# Shaping an antibody against the phosphatase SixA

The target is SixA, a putative phosphohistidine phosphatase from Calditerrivibrio nitroreducens. Its binding site spans a cluster of basic side chains and a neighboring, largely uncharged surface of helix and loop. The binder is an antibody Fv.

Target sequence: MKVYFIRHAIAMEREEWKDDDLKRPLTKDGIKKFKSFFKKISRSLKKPDLLIASEAERSIATAKIIARIYDIDYKIDNRINPGADIMQYKLLLDEMADNNINSVAIVGHEPDLSNFISFYIAETALSLKLKKGAIVYVKDKVLYGLIQPDLI

Starting design: VH: EVQLVQSGAEVKKPGESLKISCKGSGYTDDDVFIGWVRQMPGKGLEWMGVIHPDESFIRYSPSFQGQVTISADKSISTAYLQWSSLKASDTAMYYCARLNGEYDPGGNVIGLAVWGKGTTVTVSS VL: QSVLTQPPSASGTPGQRVTISCSGSSSNARSILFYWYQQLPGTAPKLFIYRDDQRASGVPDRFSGSKSGTSASLAISGLRSEDEADYYCAAFDLPKFTLVFGTGTKVTVL

A model of the two together, with the target as the first chain:
């Protein structure tokens, strides 16, 4: 199974946001940067069978950008909400595999993504740096790429 | 260089509230993980929990879940440890430490490379 | 629920080798990374060993860490009077995303 692990795009600073953290939005500049970056990547990364966001607005808004570029729908799953542990990600991916899903994109949060990716491909902690908007492409538990927005 | 400056010593009575602070400086990265460590008089180190202010990520040690509140204000690079009602058994040294940095830059592995000098909390009747 | 047990004390004369054990339990040793901290009296702990066997910057090469299964060891070769301190191991459990400190060892230089 192919998995795209995606960290949400640049969000408004936590201290500038006076409401529920799950409602904290992307910045206008963050939206622009992620659109430009993902358009370039989408030429090489094929659309997934499923696109999944957390309940956090910053994840949903990132998924909406991806969904428009690929012309696909997205789904919300609270198992990847901020603070998700390895077992919640594992249960989600096991369900996808049990339902014969060939590819999934997951828009999640740090350190949850790095923690799960390290467990998933190596069963040990890896020194990974995933900037906001970064994409990690894994196929059959093999790392194929780590793509940072500021590298392109 | 990264530094952590903790608030001054506190002398309190049982039942009072308290909020102590840990102000960071010298960060070159938006991903900052601040942990809290208790050391009771003459005892060892105890892990309390961690915060990533920007991701609103908080993880408590089971022994401290519901006993304290960890929070932060990213705009002033400050993390907080807070009690709603102090007990005499809360008398201890409290350290803050940065998990990520030179040795563990991603923050998915706990390194504790940079420590504050500690805040002494004394709770007496 | 990991418990990291260290001997309460260890001692040696100048020039001797002292070893400190750190014993824990886990279902997957690959998921556990060990750290070692030195704490001088009245000061904050200082990172000495990270990721099982890597020395932190400025730590003398007479300090070495090792890992065997779910246990770790700190060795101090060529013991010096300035090495008299408390030493703590810590383990990071990747699946649980938790840290646990060892019980601590007081090293005395005779």

Binder residues carry the prefix HC (heavy chain) or LC (light chain), and residues without one belong to the target. Numbering runs sequentially along each chain rather than following an antibody scheme. The heavy chain faces the basic cluster of R7, R58, K129 and K132, while the light chain covers the stretch from N115 to S127. They meet over P111.

All structures and outcomes here come from computational prediction, and nothing is measured in a lab. Each mutant is built from and compared with the best design so far, called the parent sequence.

## CDR-H2 and the basic cluster

What does HC D31R/P53M/E55T/S56L do? HC D31 forms salt bridges with R7 and K129, and HC E55 pairs with R7 and R58 while hydrogen bonding to H8. HC P53 grazes R14, and HC S56 hydrogen bonds to R14 and D21.

The mutant ranks far lower, and its position on the target is uncertain. Removing two acids and adding an arginine plausibly spoils the charge match with the basic cluster, though no single replacement can be blamed.

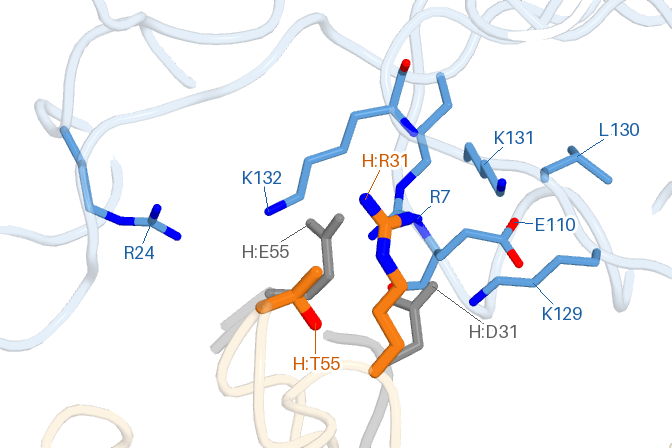
HC E55T and HC D31R near target R7, E110 and K129, with old side chains in gray, new ones in orange and target residues in blue. Only one of the repeated predictions is pictured each time, with dashes for its possible hydrogen bonds; the text goes by what most predictions agree on, which may be fewer bonds.

How about HC S56E/R59M with LC R30K? HC S56 bonds to R14 and D21, HC R59 donates a hydrogen bond to the G83 backbone, and LC R30 brushes A122, E123 and T124.

This is expected to be a much weaker binder, with no reliable complex to inspect. Methionine cannot supply the bond to G83, and glutamate might be repelled by D21.

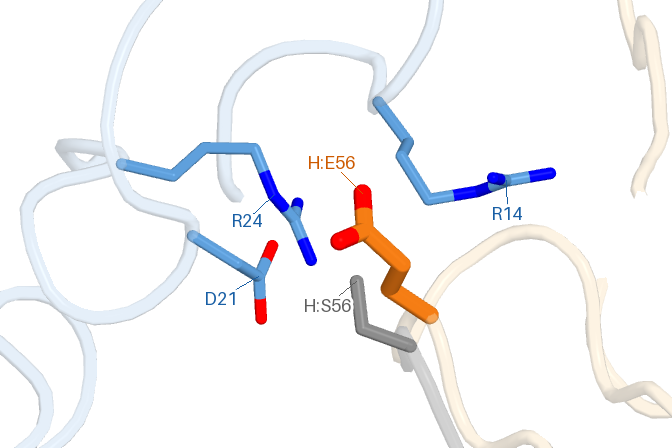
HC S56E beside target R14, D21 and R24.

## The CDR3 loops and the surface from P111 to A125

What follows from HC F57W/G106N with LC L33M/L94V? HC F57 rests on G83 and P111, and HC G106 just reaches L128. LC L33 lies against A125, while LC L94 nestles among N115, F119, T124 and A125.

The set is computed to be strongly unfavorable. The pose is unresolved, so it is only a guess that valine is too short for its hollow or tryptophan too large for its own.

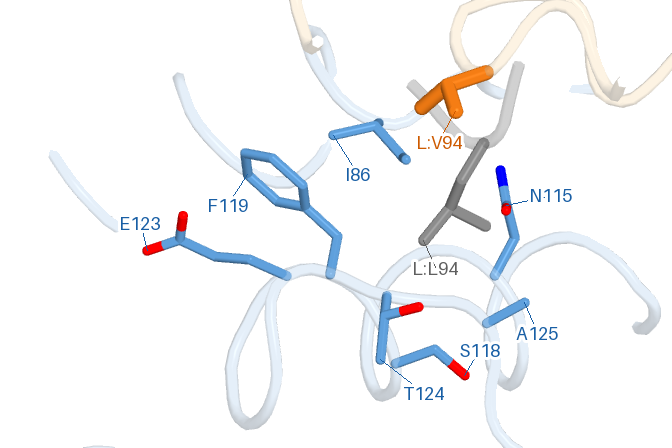
LC L94V among target N115, F119, T124 and A125.

Where does HC D29N/G106Y/N108S with LC F97Y land? HC D29 pairs with K129, and HC G106 skims L128. HC N108 sits on S114 and hydrogen bonds to S118 and the L126 backbone, while LC F97 covers P111 and N115.

It ranks far lower and has no trustworthy placement. Losing the charge opposite K129 could matter, as could crowding from a tyrosine in place of glycine.

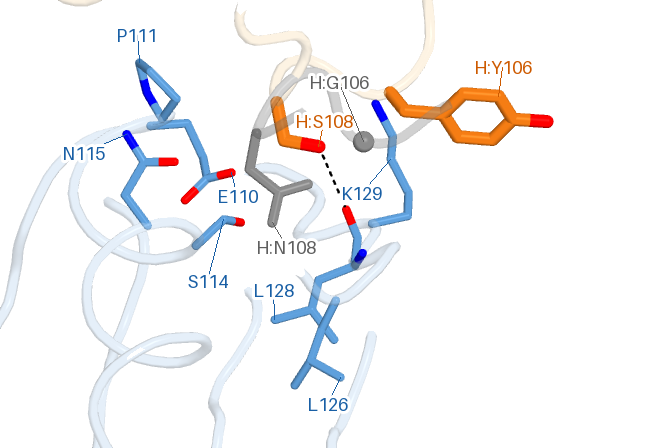
HC N108S and HC G106Y near target S114, L126 and L128.

How does HC E55L with LC L94Y/P95D fare? HC E55 engages R7, H8 and R58, LC L94 fills the hollow beside F119, and LC P95 lightly touches I86.

These replacements are expected to reduce affinity sharply, and their contacts cannot be assigned. Leucine offers no charge to the arginines, which may again be the trouble, but either CDR-L3 change could contribute.

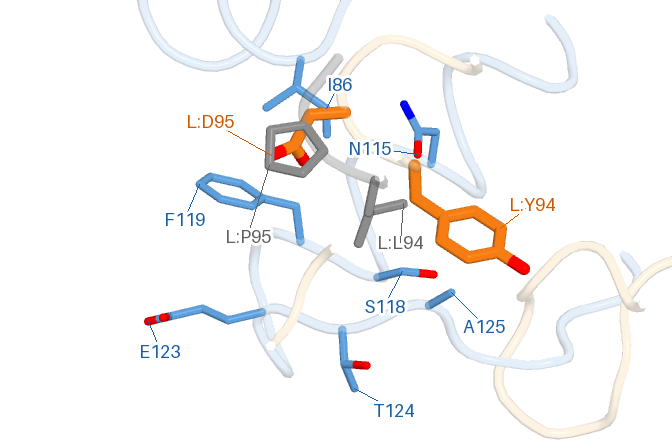
LC L94Y/P95D near target I86, N115 and F119.

And HC E55Y with LC L33S/R51A/L94W? HC E55 holds its two salt bridges, and both leucines lean on A125. LC R51 hydrogen bonds to S127 and the A125 backbone.

A much weaker binder is expected, again without a settled pose. The likely difficulty is that both halves of the interface lose polar partners at once, and tryptophan may also overfill the hollow.

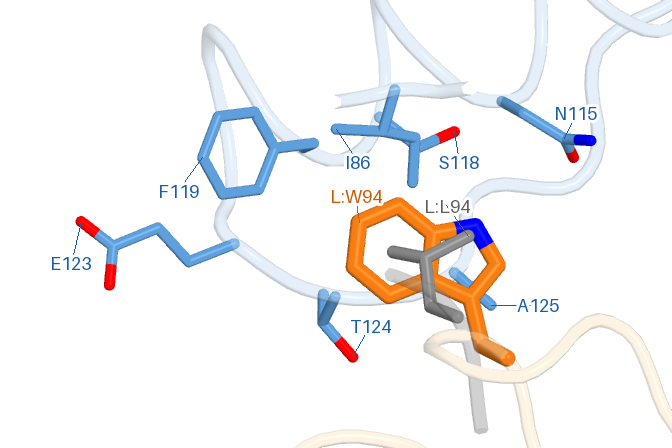
LC L94W among target N115, F119, T124 and A125.

What comes of HC F33M/S56L with LC L33I/L94M? HC F33 lies on P111, and HC S56 bonds to R14 and D21. LC L33 meets A125, next to LC L94 in its hollow.

The mutant ranks higher and becomes the parent sequence. HC M33 and LC I33 keep the old partners, and HC L56 trades hydrogen bonds for packing against R14 and D21. LC M94 contacts S118, F119, T124 and A125 and makes a backbone hydrogen bond to N115, while LC R51 settles onto A125. Flexible, unbranched methionine may suit this hollow, but the gain belongs to all four replacements together.

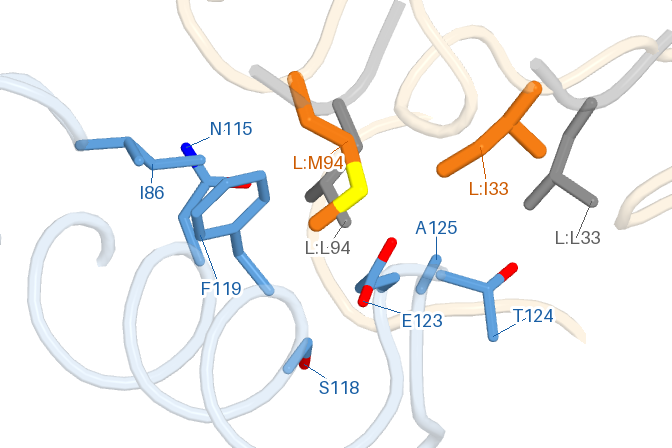
LC L94M and LC L33I near target S118, F119, T124 and A125.

## The tip of CDR-H2 and its neighbors

What is the effect of HC D30S/L56S? HC D30 pairs with K132 but also sits near the like-charged E13, and HC L56 rests against R14 and D21.

The ranking is essentially unchanged, so the parent sequence stays. HC S56 recovers its hydrogen bonds, HC S30 only grazes K132, and LC R51 loses its packing on A125. Removing the aspartate gives up both an attraction and a repulsion, which may cancel.

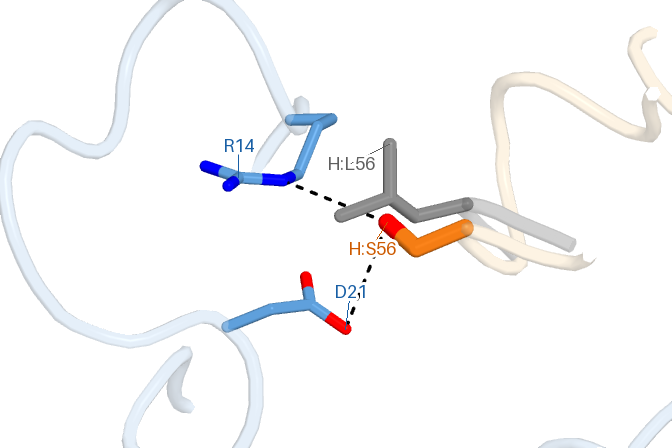
HC L56S beside target R14 and D21.

How does the site respond to HC E55R/R59H? HC E55 bridges to R7 and R58 and lies against H8 and E110, while HC R59 reaches the G83 backbone.

The pair is computed to be highly unfavorable, leaving no dependable structure. Arginine would put positive charge among target arginines, and histidine may be too short to reach G83.

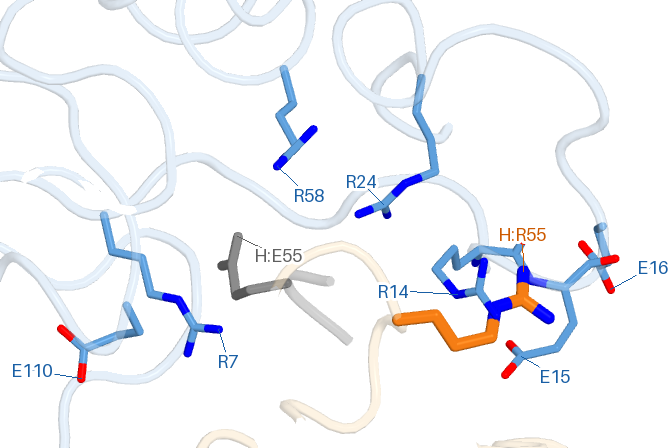
HC E55R near target R7, R58 and E110.

What about HC L56S with LC P95Y? The leucine lies on R14 and D21, and the proline makes only glancing contact with D85 and I86.

This combination is expected to enhance affinity and is carried forward. HC S56 hydrogen bonds to R14 and D21 again, and LC Y95 spreads across I86, M87 and F119. Because the serine also appears in the earlier neutral mutant, the ring's cover of this hydrophobic patch is the likelier cause, although it is not tested alone.

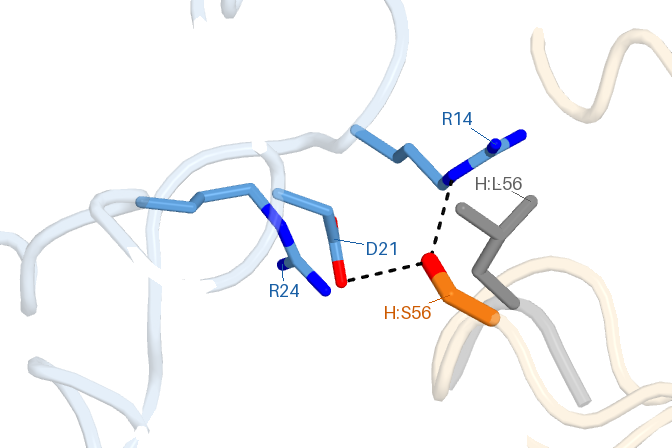
HC L56S with target R14, D21 and R24.

## The light chain contacts and the rim of the site

What happens with LC S31H/R51L/M94N? In this parent sequence, LC S31 skims E123 and LC R51 only brushes A125 through S127. LC M94 fits against S118, F119, T124 and A125.

The mutant ranks far lower. LC H31 gains contact with E123, but LC L51 finds no steady partner, and LC N94 keeps only the backbone bond to N115. Lost hydrophobic filling is a likely cost, possibly compounded by removing the arginine.

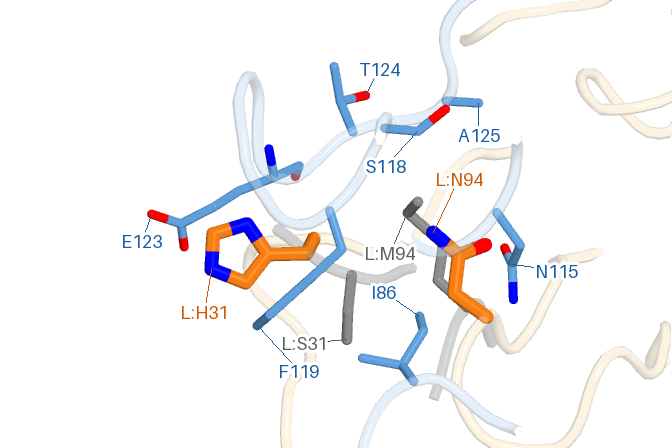
LC M94N and LC S31H near target N115, F119 and E123.

How does HC S56A/N108Y compare? The serine bonds to R14 and D21, and the asparagine touches S114 and bonds to S118 and the L126 backbone.

It ranks about level and is not kept. HC A56 touches R14, HC Y108 lies on P111 and S114, and HC K74 now sits near the like-charged K132. Either new packing offsets the lost hydrogen bonds, or those bonds contribute little.

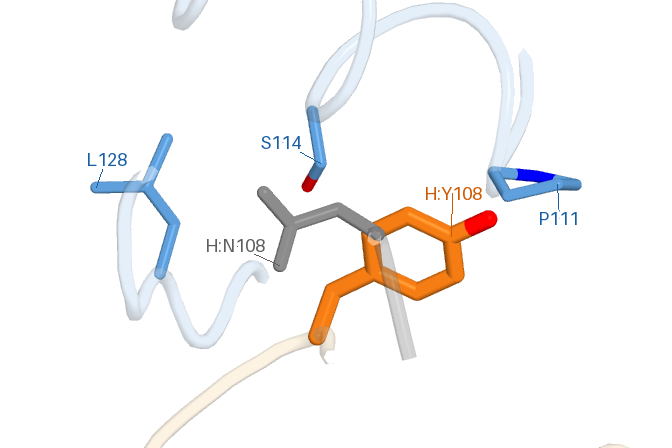
HC N108Y near target P111, S114 and L128.

What if HC S56A comes with LC R30I instead? Alongside the serine's bonds to R14 and D21, this alters an arginine at the fringe of E123 and T124.

Expected affinity is about the same, and the parent sequence stands. HC A56 scarcely reaches its neighbors, while LC I30 rests on E123. Elsewhere HC N108 gains a bond to the S114 backbone, and LC Y95 loses M87. Two neutral alanine mutants suggest that the serine's hydrogen bonds are dispensable.

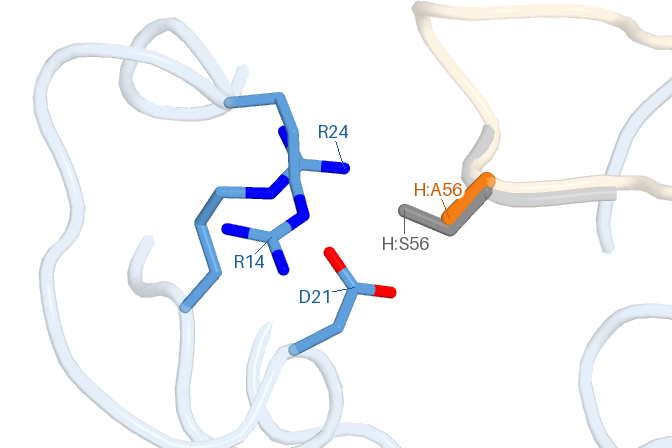
HC S56A beside target R14, D21 and R24.

Where does HC D30N/R59Y with LC R30K rank? HC D30 is close to E13, HC R59 bonds to the G83 backbone, and LC R30 grazes E123 and T124.

It ranks much lower, and the complex cannot be placed with confidence. Position 30 of each chain has accepted another replacement, so suspicion falls on losing HC R59, though these particular side chains are not tested separately.

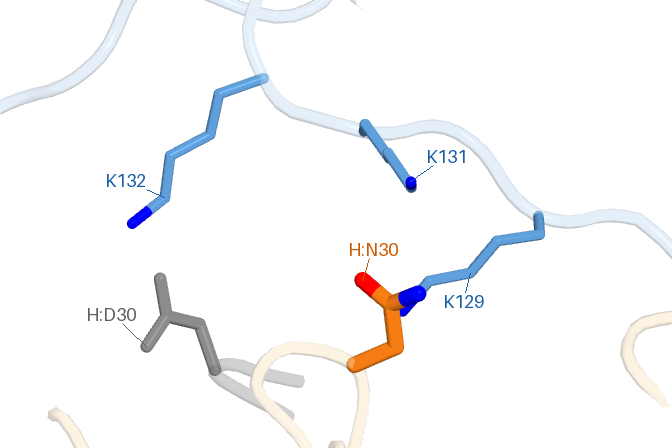
HC D30N near target K129, K131 and K132.

What does HC S56K with LC R30H/I33F/F92A bring? HC S56 bonds to R14 and D21, and LC I33 sits on A125. LC R30 lightly touches E123 and T124, as LC F92 does N115.

A steep reduction in affinity is expected, with no clear pose to explain it. Lysine may be repelled by R14, phenylalanine may crowd A125, and removing the LC F92 ring could leave CDR-L3 less well supported.

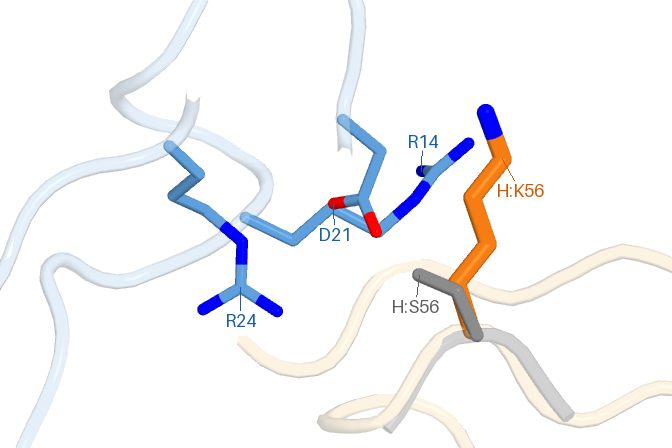
HC S56K near target R14, D21 and R24.

## Between R7 and P111

How does HC H52Y/S56L with LC S31Y turn out? HC H52 just reaches R7 and P111, HC S56 bonds to R14 and D21, and LC S31 brushes E123.

The set is computed to be favorable and gives the new parent sequence. HC Y52 hydrogen bonds to R7 and lies against E110 and P111, HC L56 rests on R14 and D21, and LC Y31 meets F119. HC P53 adds a backbone bond to R14. Meanwhile HC E55 loses its R7 salt bridge and its packing on H8 and E110, and comes near the like-charged D21. Two tyrosines turning marginal contacts into substantial ones plausibly outweigh those costs.

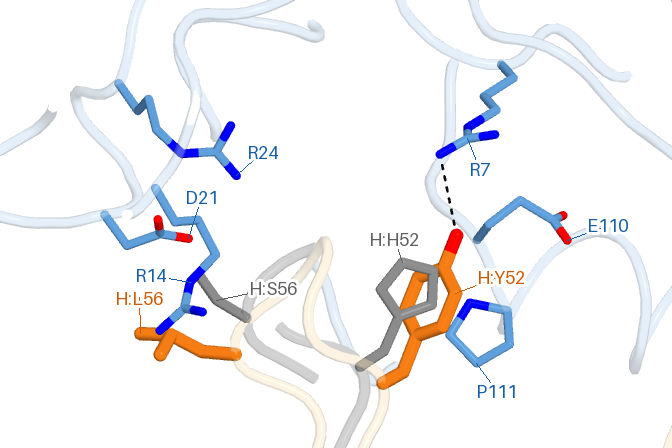
HC S56L and HC H52Y among target R7, R14, D21, E110 and P111.

What results from HC Y52F/F57Y with LC I33L/Y95P? HC Y52 engages R7, E110 and P111, and HC F57 covers G83 and P111. LC I33 now contacts T124 and A125, and LC Y95 lies on D85 and M87.

This mutant is expected to be a far weaker binder and is set aside. HC F52 keeps its packing but loses the R7 bond, HC Y57 loses G83, LC L33 loses T124, and LC P95 merely grazes I86. LC R30 also leaves F119, and LC F97 leaves P111. These scattered losses probably exceed the gains from HC E55 meeting H109 and LC Y31 meeting E123.

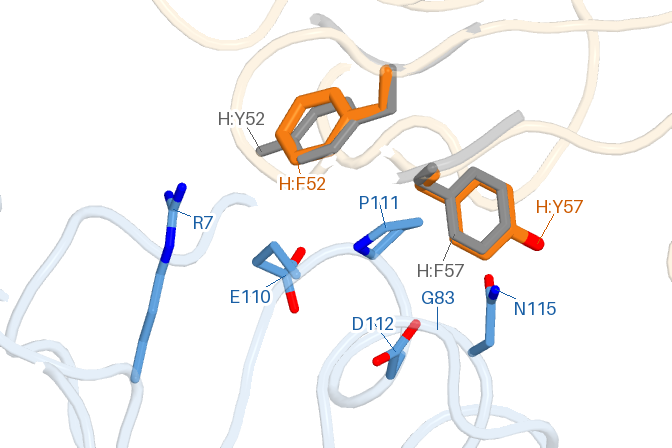
HC Y52F/F57Y near target R7, G83, E110 and P111.

## The whole interface

The best design carries HC F33M/H52Y/S56L and LC S31Y/L33I/L94M/P95Y. It ranks far higher than the start, and its interface is predicted with confidence.

Final design: VH: EVQLVQSGAEVKKPGESLKISCKGSGYTDDDVMIGWVRQMPGKGLEWMGVIYPDELFIRYSPSFQGQVTISADKSISTAYLQWSSLKASDTAMYYCARLNGEYDPGGNVIGLAVWGKGTTVTVSS VL: QSVLTQPPSASGTPGQRVTISCSGSSSNARYIIFYWYQQLPGTAPKLFIYRDDQRASGVPDRFSGSKSGTSASLAISGLRSEDEADYYCAAFDMYKFTLVFGTGTKVTVL

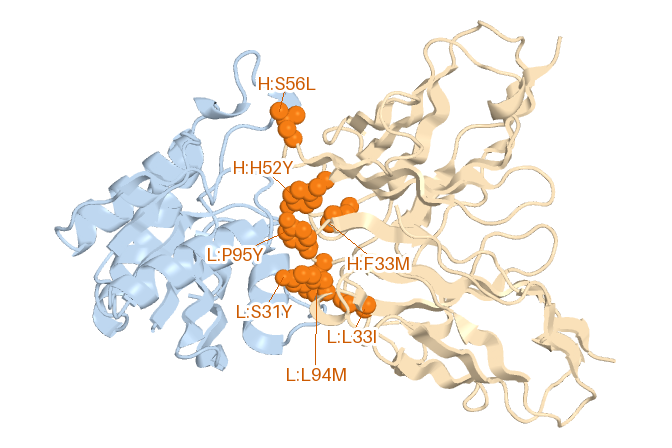
The final complex, with the target in pale blue, the binder in pale orange and side chains that differ from the start as orange spheres.

At the basic cluster, the predictions favor acids: HC D29 for K129, HC D31 for R7 and K129, HC D54 for R7 and K132, and HC E55 for R58. They also favor keeping HC R59 on the G83 backbone. Every mutant that replaces HC E55 or HC R59 ranks far lower, although each carries other changes too.

Across the rest of the site, they favor well-fitted hydrophobic and aromatic side chains. HC M33, HC Y52, HC F57 and LC F97 surround P111, with the tyrosine also bonding to R7. LC M94 and LC Y31 cover F119, LC I33 meets T124 and A125, and LC Y95 reaches M87.

Since replacements come in groups, the rules for single positions remain inferences. HC position 56 accepts serine, alanine or leucine, while charged residues there appear only in much lower-ranked mutants. At LC position 94, the predictions favor methionine or leucine and point away from short, polar or bulky aromatic side chains.